Interviewer: What is the target?

Designer: A bacterial putative zinc ribbon domain-containing protein, or possibly one domain of it. The site combines strands near its N-terminus with a helical surface bearing aromatic and acidic side chains.

Interviewer: The target sequence is: MSYAYCQSCARVIHNPRDLGTEADGSLNRDFCRRCYAEGCFTEPRLTRRQIISRIVPLWMKENNLTYREALVDVNHFISGLRRWQTHKTWT

The starting binder, a nanobody, is: QVQLVESGGGLVQAGGSLRLSCAASGATISDYSMTWFRQAPGKEREFVAAVMANNDYTTYLPSVKGRFTISRDNAKNTVYLQMSSLKPEDTAVYYCGGTRGFPKRVKENIDYWGQGTQVTVSS

Modelled complex:
Amino acid sequence: MSYAYCQSCARVIHNPRDLGTEADGSLNRDFCRRCYAEGCFTEPRLTRRQIISRIVPLWMKENNLTYREALVDVNHFISGLRRWQTHKTWT
Amino acid sequence: QVQLVESGGGLVQAGGSLRLSCAASGATISDYSMTWFRQAPGKEREFVAAVMANNDYTTYLPSVKGRFTISRDNAKNTVYLQMSSLKPEDTAVYYCGGTRGFPKRVKENIDYWGQGTQVTVSS
């Protein structure tokens, strides 16, 4: 393990305190605390399109990319995250 | 502590091929987006290619797309850059870099660097 990156929003998790939590308070190592708390996604209705649109502007700025370049990168990266893999059921 | 060690550089004639390697220790490269950068004399270090942490998707500097291929061998904990159809303008020190999460194309955002390997392409 180690502090990887959130499988919902792709943010790097630098500290165990930033990991998500289960209902019993134990840490979830797939998701950050902003995305997953008390055993649930904090935004359960968030869609893949919505998370991509949030990340693209940040990715453009951070990497000096055009919109089109950033959209391609973000689309591919987000699609590989556990939350956004097709037809997965999350409880 | 993460260590990245590049190898495979050298002198090659224009039109030739080289395969660069980046061996990692102290970390599992499947947890990282792995990136190649290069730096020609008097120029800034520039992005060349990346392979994403969570899948095998790759991206390239436009001028090398179709000529260079980045790949990852997780069993050997090594990243490769296969370079073909080399041109004199590809002459540079090539650096391997690693970041968690998204691949970074800006040198200041890379978490770990190797020492570099020289590639010289003669006409």

How should we read the comparisons?

Designer: Structures and outcomes alike are computed, so experiments might show something different. Each candidate makes swaps in the template, the best binder so far. Numbering runs sequentially along each chain, without an antibody scheme.

Interviewer: Do Tyr57 to Asn in CDR2, plus Gly101 to Asp and Lys104 to Ser in CDR3, leave binding intact?

Designer: No, predicted binding is far worse. In the template, Tyr57 rests against target Val72 and His76, Gly101 grazes the surface, and Lys104 forms a salt bridge with target Glu62. The candidate cannot be placed reliably, and no single swap can be blamed.

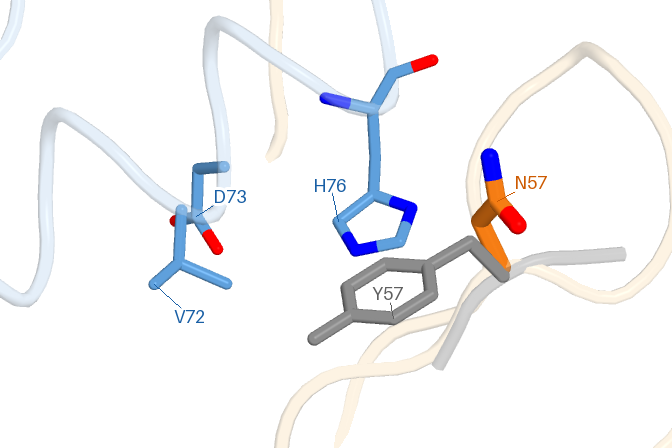
Tyr57 to Asn, overlaid on the template's pose near target Val72, Asp73 and His76, with the old side chain gray, the new orange and target residues blue. The close-ups each come from a single predicted structure, whose polar contacts are dashed; the text counts only contacts that most of the models share.

Interviewer: Are Ala53 to Pro in CDR2, with Arg100 to Leu and Pro103 to Leu in CDR3, favourable?

Designer: They are predicted to be neutral, so the template stays. Pro53 adds contact with target Phe77, Leu100 trades a hydrogen bond for different strand packing, and Leu103 meets target Trp59 as proline did.

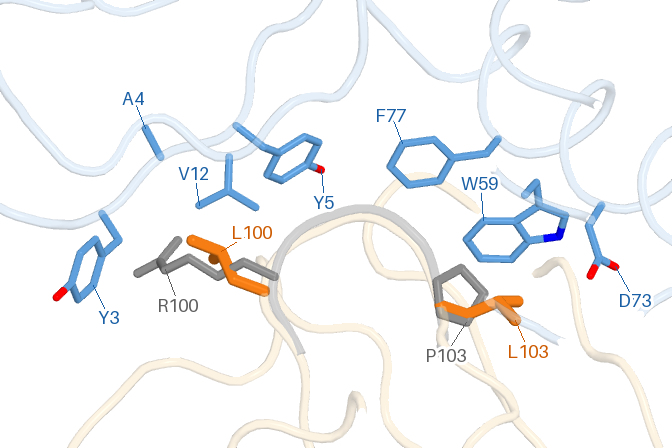
Arg100 to Leu and Pro103 to Leu, with target Tyr3, Tyr5 and Trp59.

Interviewer: Say we swap Asn54 to Tyr in CDR2. Gain, loss, or no real change?

Designer: A predicted loss. Asn54 fits against target Tyr5 and Gly80 and hydrogen-bonds to the Phe77 backbone. A bulky ring may not fit there, though the candidate's placement is uncertain.

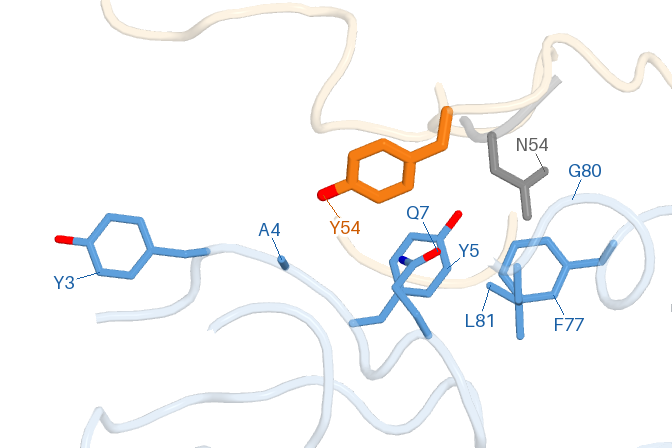
Asn54 to Tyr, with target Tyr5, Phe77 and Gly80.

Interviewer: Does Arg100 to Leu alone leave binding intact?

Designer: Yes, and it improves predicted binding. Arginine touched target Tyr3 and Val12 and bonded to the Tyr3 backbone; leucine lies against Ser2, Ala4 and Tyr5. A medium-sized nonpolar side chain seems to suit that patch. This becomes the template.

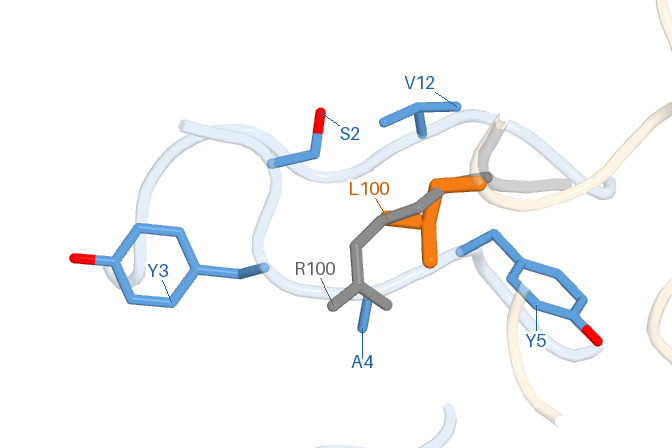
Arg100 to Leu, with target Ser2, Tyr3, Ala4 and Tyr5.

Interviewer: Is Asp31 to Ser in CDR1, with Tyr57 to Val and Leu100 to Ile, favourable?

Designer: No, strongly unfavourable in the prediction. Ser31 loses a glancing contact with target Tyr5, Val57 keeps His76 but loses Val72, and Ile100 leaves leucine's patch for target Val12.

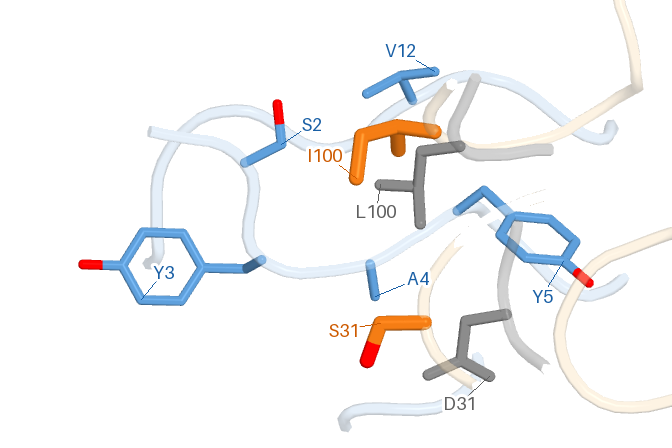
Leu100 to Ile and Asp31 to Ser, with target Tyr5 and Val12.

Interviewer: Suppose we swap Asn55 to Ser in CDR2. Gain or loss?

Designer: A computed loss. Asparagine hydrogen-bonds to the backbone of target His76, while serine, perhaps too short, makes no lasting contact. Neighbouring Asn54 also switches from target Phe77 to Tyr5.

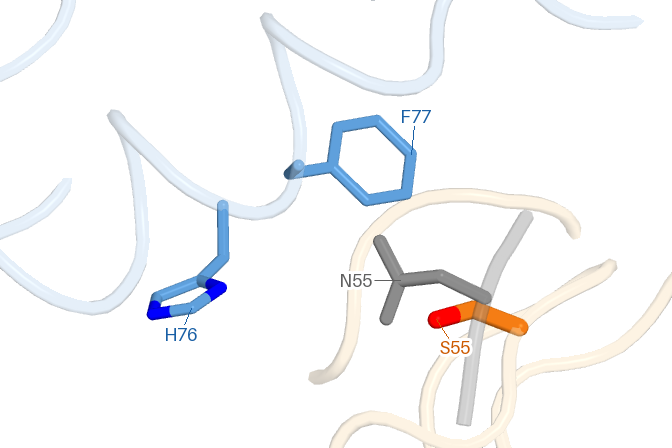
Asn55 to Ser, with target His76 and Phe77.

Interviewer: Does binding survive Met52 to Leu in CDR2, with Phe102 to Met and Pro103 to Leu in CDR3?

Designer: Yes, it is predicted to improve greatly. Leu52 keeps target Phe77 and exchanges Asp73 and His76 for Trp59. Met102 retains target Ala10, Trp59 and Phe77, trading Ile55 and Val74 for Leu58. Leu103 keeps target Trp59 and adds packing and a backbone hydrogen bond to Asn63.

Elsewhere, Tyr57 gains a hydrogen bond to target Asp73, and Asn54 moves its bond to target Tyr5. The new side chains may fit better around the target's rings, though none earns credit alone. All three enter the template.

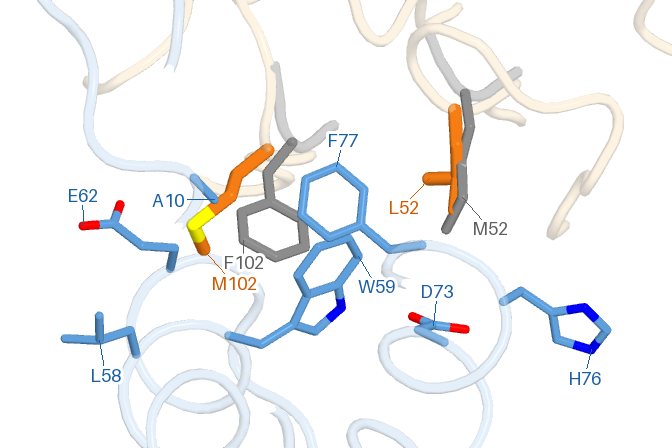
Phe102 to Met and Met52 to Leu, with target Leu58, Trp59 and Phe77.

Interviewer: Are Asp31 to Glu, Leu52 to Ile and Leu103 to Thr favourable?

Designer: No, modelled binding is much weaker. Position 31 stays peripheral, Ile52 exchanges target Trp59 for His76, and Thr103 only brushes target Trp59 and Asn63. Branching close to the backbone may fit poorly here.

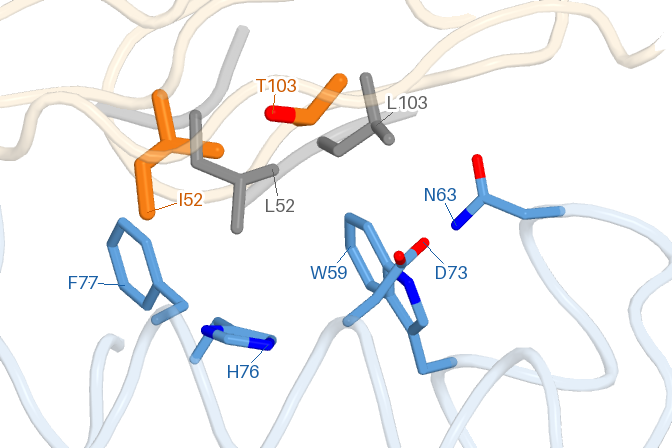
Leu52 to Ile and Leu103 to Thr, with target Trp59, Asn63 and Phe77.

Interviewer: Say we swap Leu103 to Arg. Gain, loss, or neither?

Designer: A large predicted loss. Arginine hardly engages target Trp59 and Asn63, and binder Leu52 loses its aromatic partners. A long, charged side chain probably cannot reproduce leucine's snug fit.

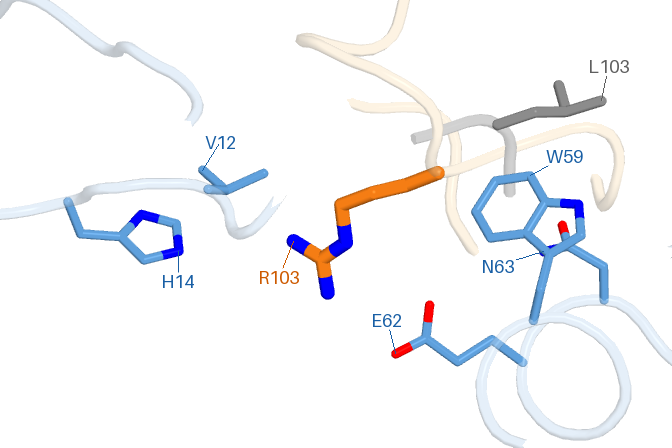
Leu103 to Arg, with target Trp59 and Asn63.

Interviewer: Do Asn55 to Thr, Met102 to Gln and CDR3's Arg105 to Ile leave binding intact?

Designer: No, they severely impair predicted binding. They replace asparagine's bonding amide, put a polar group at a hydrophobic position, and remove the charge paired with target Asp73. No dependable arrangement emerges to show which matters most.

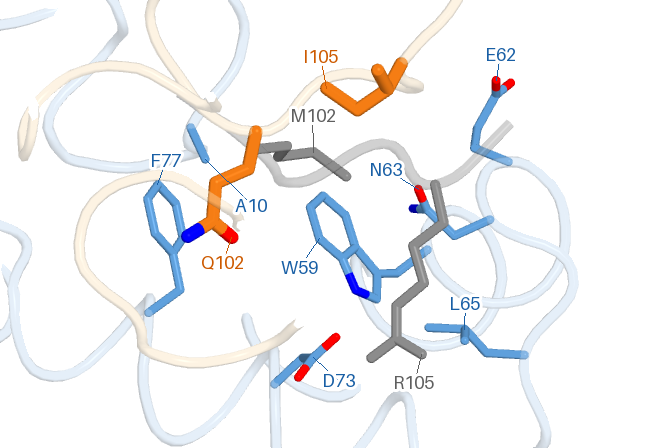
Met102 to Gln and Arg105 to Ile, with target Trp59, Asp73 and Phe77.

Interviewer: Is Leu103 to Lys a favourable change?

Designer: No, it is computed to be highly unfavourable. Lysine forms a salt bridge with target Asp73 but abandons Trp59 and Asn63. The new charge pair apparently cannot repay the lost packing and hydrogen bond.

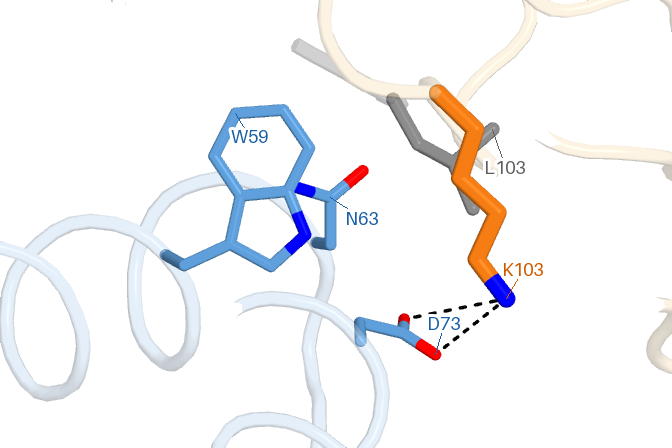
Leu103 to Lys, with target Trp59, Asn63 and Asp73.

Interviewer: Suppose CDR2 takes Leu52 to Glu, Tyr57 to Ile and Thr59 to Ile. Gain or loss?

Designer: A heavy predicted loss. Glu52 loses target Trp59 and puts a charge beside Phe77, which is probably costly. Ile57 lacks the hydroxyl that bonded to target Asp73. Binder position 59 remains marginal.

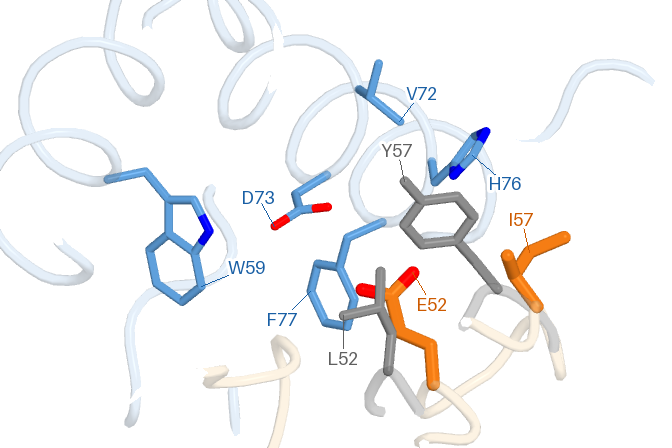
Leu52 to Glu and Tyr57 to Ile, with target Trp59, Asp73 and Phe77.

Interviewer: Does Leu52 to Phe preserve binding?

Designer: No, modelled binding weakens. The ring keeps target Trp59 and Phe77 and adds Asp73 and His76, but binder Tyr57 loses its hold on Asp73. Extra bulk may displace a useful neighbour.

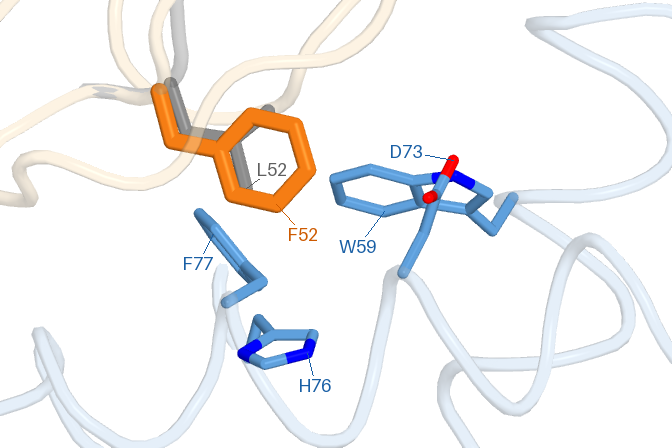
Leu52 to Phe, with target Trp59, Asp73, His76 and Phe77.

Interviewer: Would Ala53 to Gly, Asn54 to Ile and Tyr57 to Gln be favourable?

Designer: No, predicted binding is far poorer. The template's Ala53 touches target Tyr5, while Asn54 and Tyr57 hydrogen-bond to target Tyr5 and Asp73 respectively. The candidate's position is too uncertain to say what replaces those contacts.

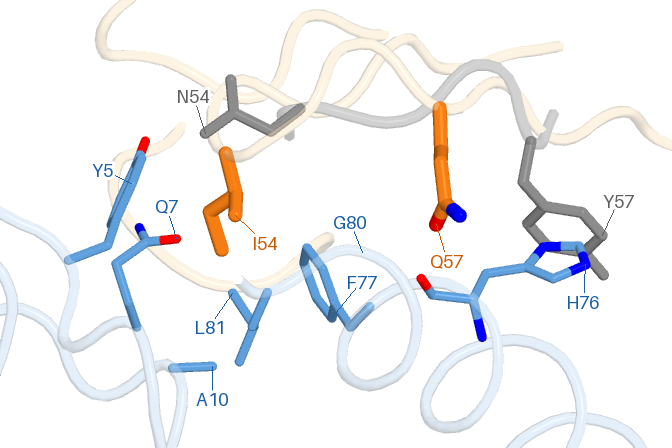
Asn54 to Ile and Tyr57 to Gln, with target Tyr5, His76 and Phe77.

Interviewer: Say we swap Arg105 to Ser. Gain, loss, or no real change?

Designer: A large computed loss. Arg105 pairs with target Asp73, lies along Asn63 and Leu65, and bonds through its backbone to Glu62 and Asn63. Serine lacks that reach and charge, which may explain why no convincing complex appears.

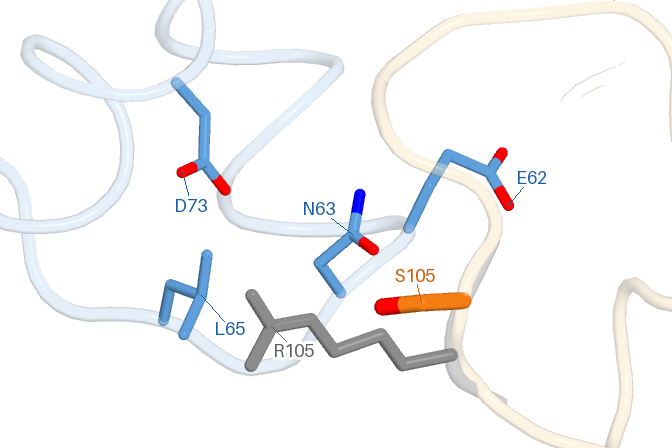
Arg105 to Ser, overlaid on the template's pose, with target Asn63, Leu65 and Asp73.

Interviewer: Do Leu52 to Ile, Leu103 to Ile and Arg105 to Tyr leave binding intact?

Designer: No, predicted binding falls sharply. Both isoleucines lose close contact with target Trp59, suggesting that shape matters beyond hydrophobicity. Tyr105 keeps target Asn63 and Leu65 but offers Asp73 a hydrogen bond in place of the salt bridge.

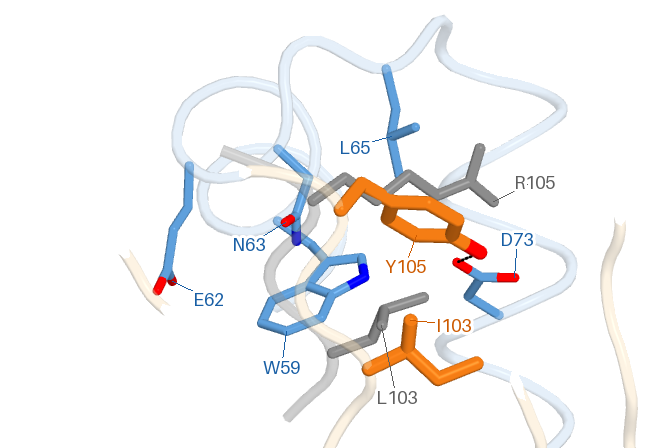
Arg105 to Tyr and Leu103 to Ile, with target Trp59, Asn63 and Asp73.

Interviewer: Is Leu100 to Trp favourable?

Designer: No, it is predicted to be very unfavourable. Tryptophan still meets target Ser2, Ala4 and Tyr5, so its own contacts don't explain this. Its bulk may shift the binder, since Leu52 loses target Trp59 and Met102 loses target Leu58.

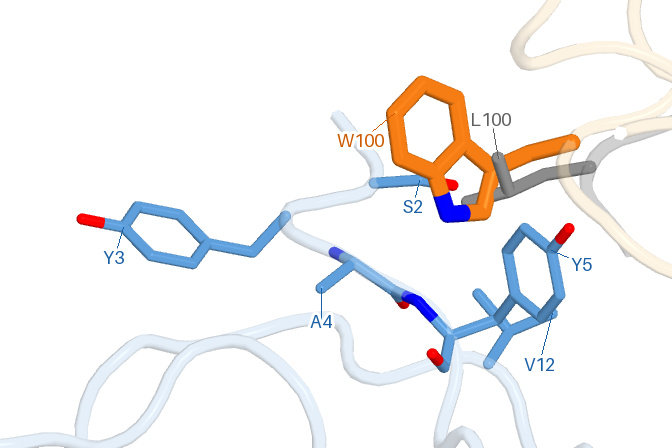
Leu100 to Trp, with target Ser2, Ala4 and Tyr5.

Interviewer: Suppose CDR3 takes Leu103 to Ala, Val106 to Arg and Asn109 to Tyr. Gain or loss?

Designer: A steep modelled loss. Ala103 only skims target Trp59 and loses Asn63. Arg106 bonds to the backbone of target Glu62, which valine merely grazed, while Tyr109 touches that glutamate without asparagine's hydrogen bond. The added contacts apparently don't compensate.

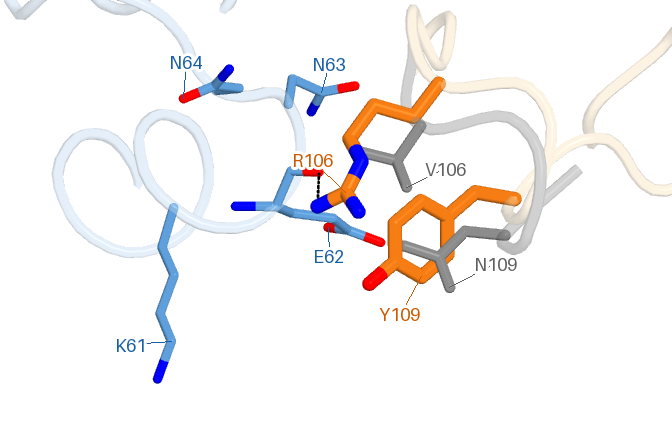
Val106 to Arg and Asn109 to Tyr, with target Glu62 and Asn63.

Interviewer: Does Tyr57 to Lys leave binding intact?

Designer: No, expected binding is far weaker. Lysine keeps target His76 but, despite its positive charge, loses Asp73. Tyrosine's rigid ring probably both packs and positions its hydroxyl for that aspartate.

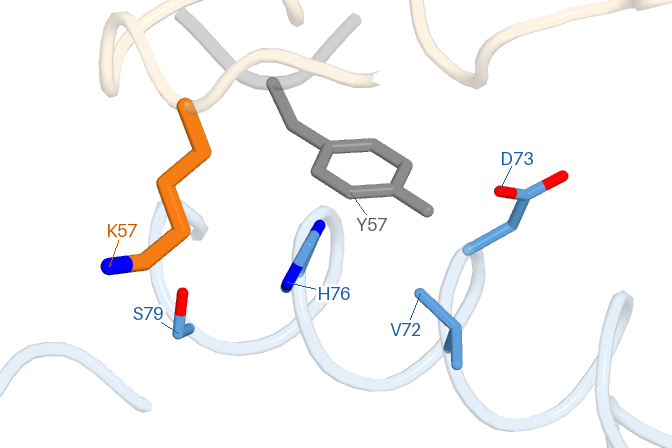
Tyr57 to Lys, with target Asp73 and His76.

Interviewer: Which design is best overall?

Designer: The one carrying Met52 to Leu, Arg100 to Leu, Phe102 to Met and Pro103 to Leu. It has a confidently modelled interface and is predicted to bind far better than the start.

Its sequence is: QVQLVESGGGLVQAGGSLRLSCAASGATISDYSMTWFRQAPGKEREFVAAVLANNDYTTYLPSVKGRFTISRDNAKNTVYLQMSSLKPEDTAVYYCGGTLGMLKRVKENIDYWGQGTQVTVSS

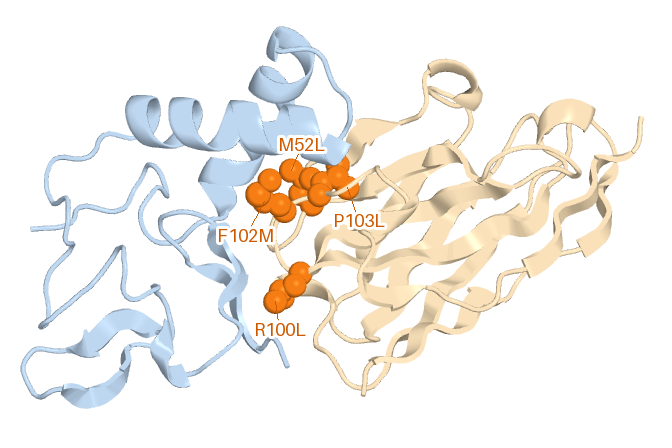
The final complex, target pale blue and binder pale orange, with side chains changed from the start as orange spheres.

Interviewer: What does this target want from a binder?

Designer: The predictions favour medium-sized nonpolar side chains: Leu52, Met102 and Leu103 around target Trp59, the first two also reaching Phe77, and Leu100 against the target's N-terminal strand. Met102's own contribution is never isolated.

Around that core, they favour well-placed polar groups: the binder's Tyr57 hydroxyl and Arg105 charge for target Asp73, and the amides of binder Asn54 and Asn55 for target Tyr5 and the His76 backbone.

They disfavour bulky rings at binder positions 52, 54 and 100, positive charge at 57 or 103, and serine at 55 or 105. Isoleucine in place of the leucines also fares poorly, though only ever alongside other swaps. An added contact, even a salt bridge, is no predicted gain here when it costs the packing on target Trp59.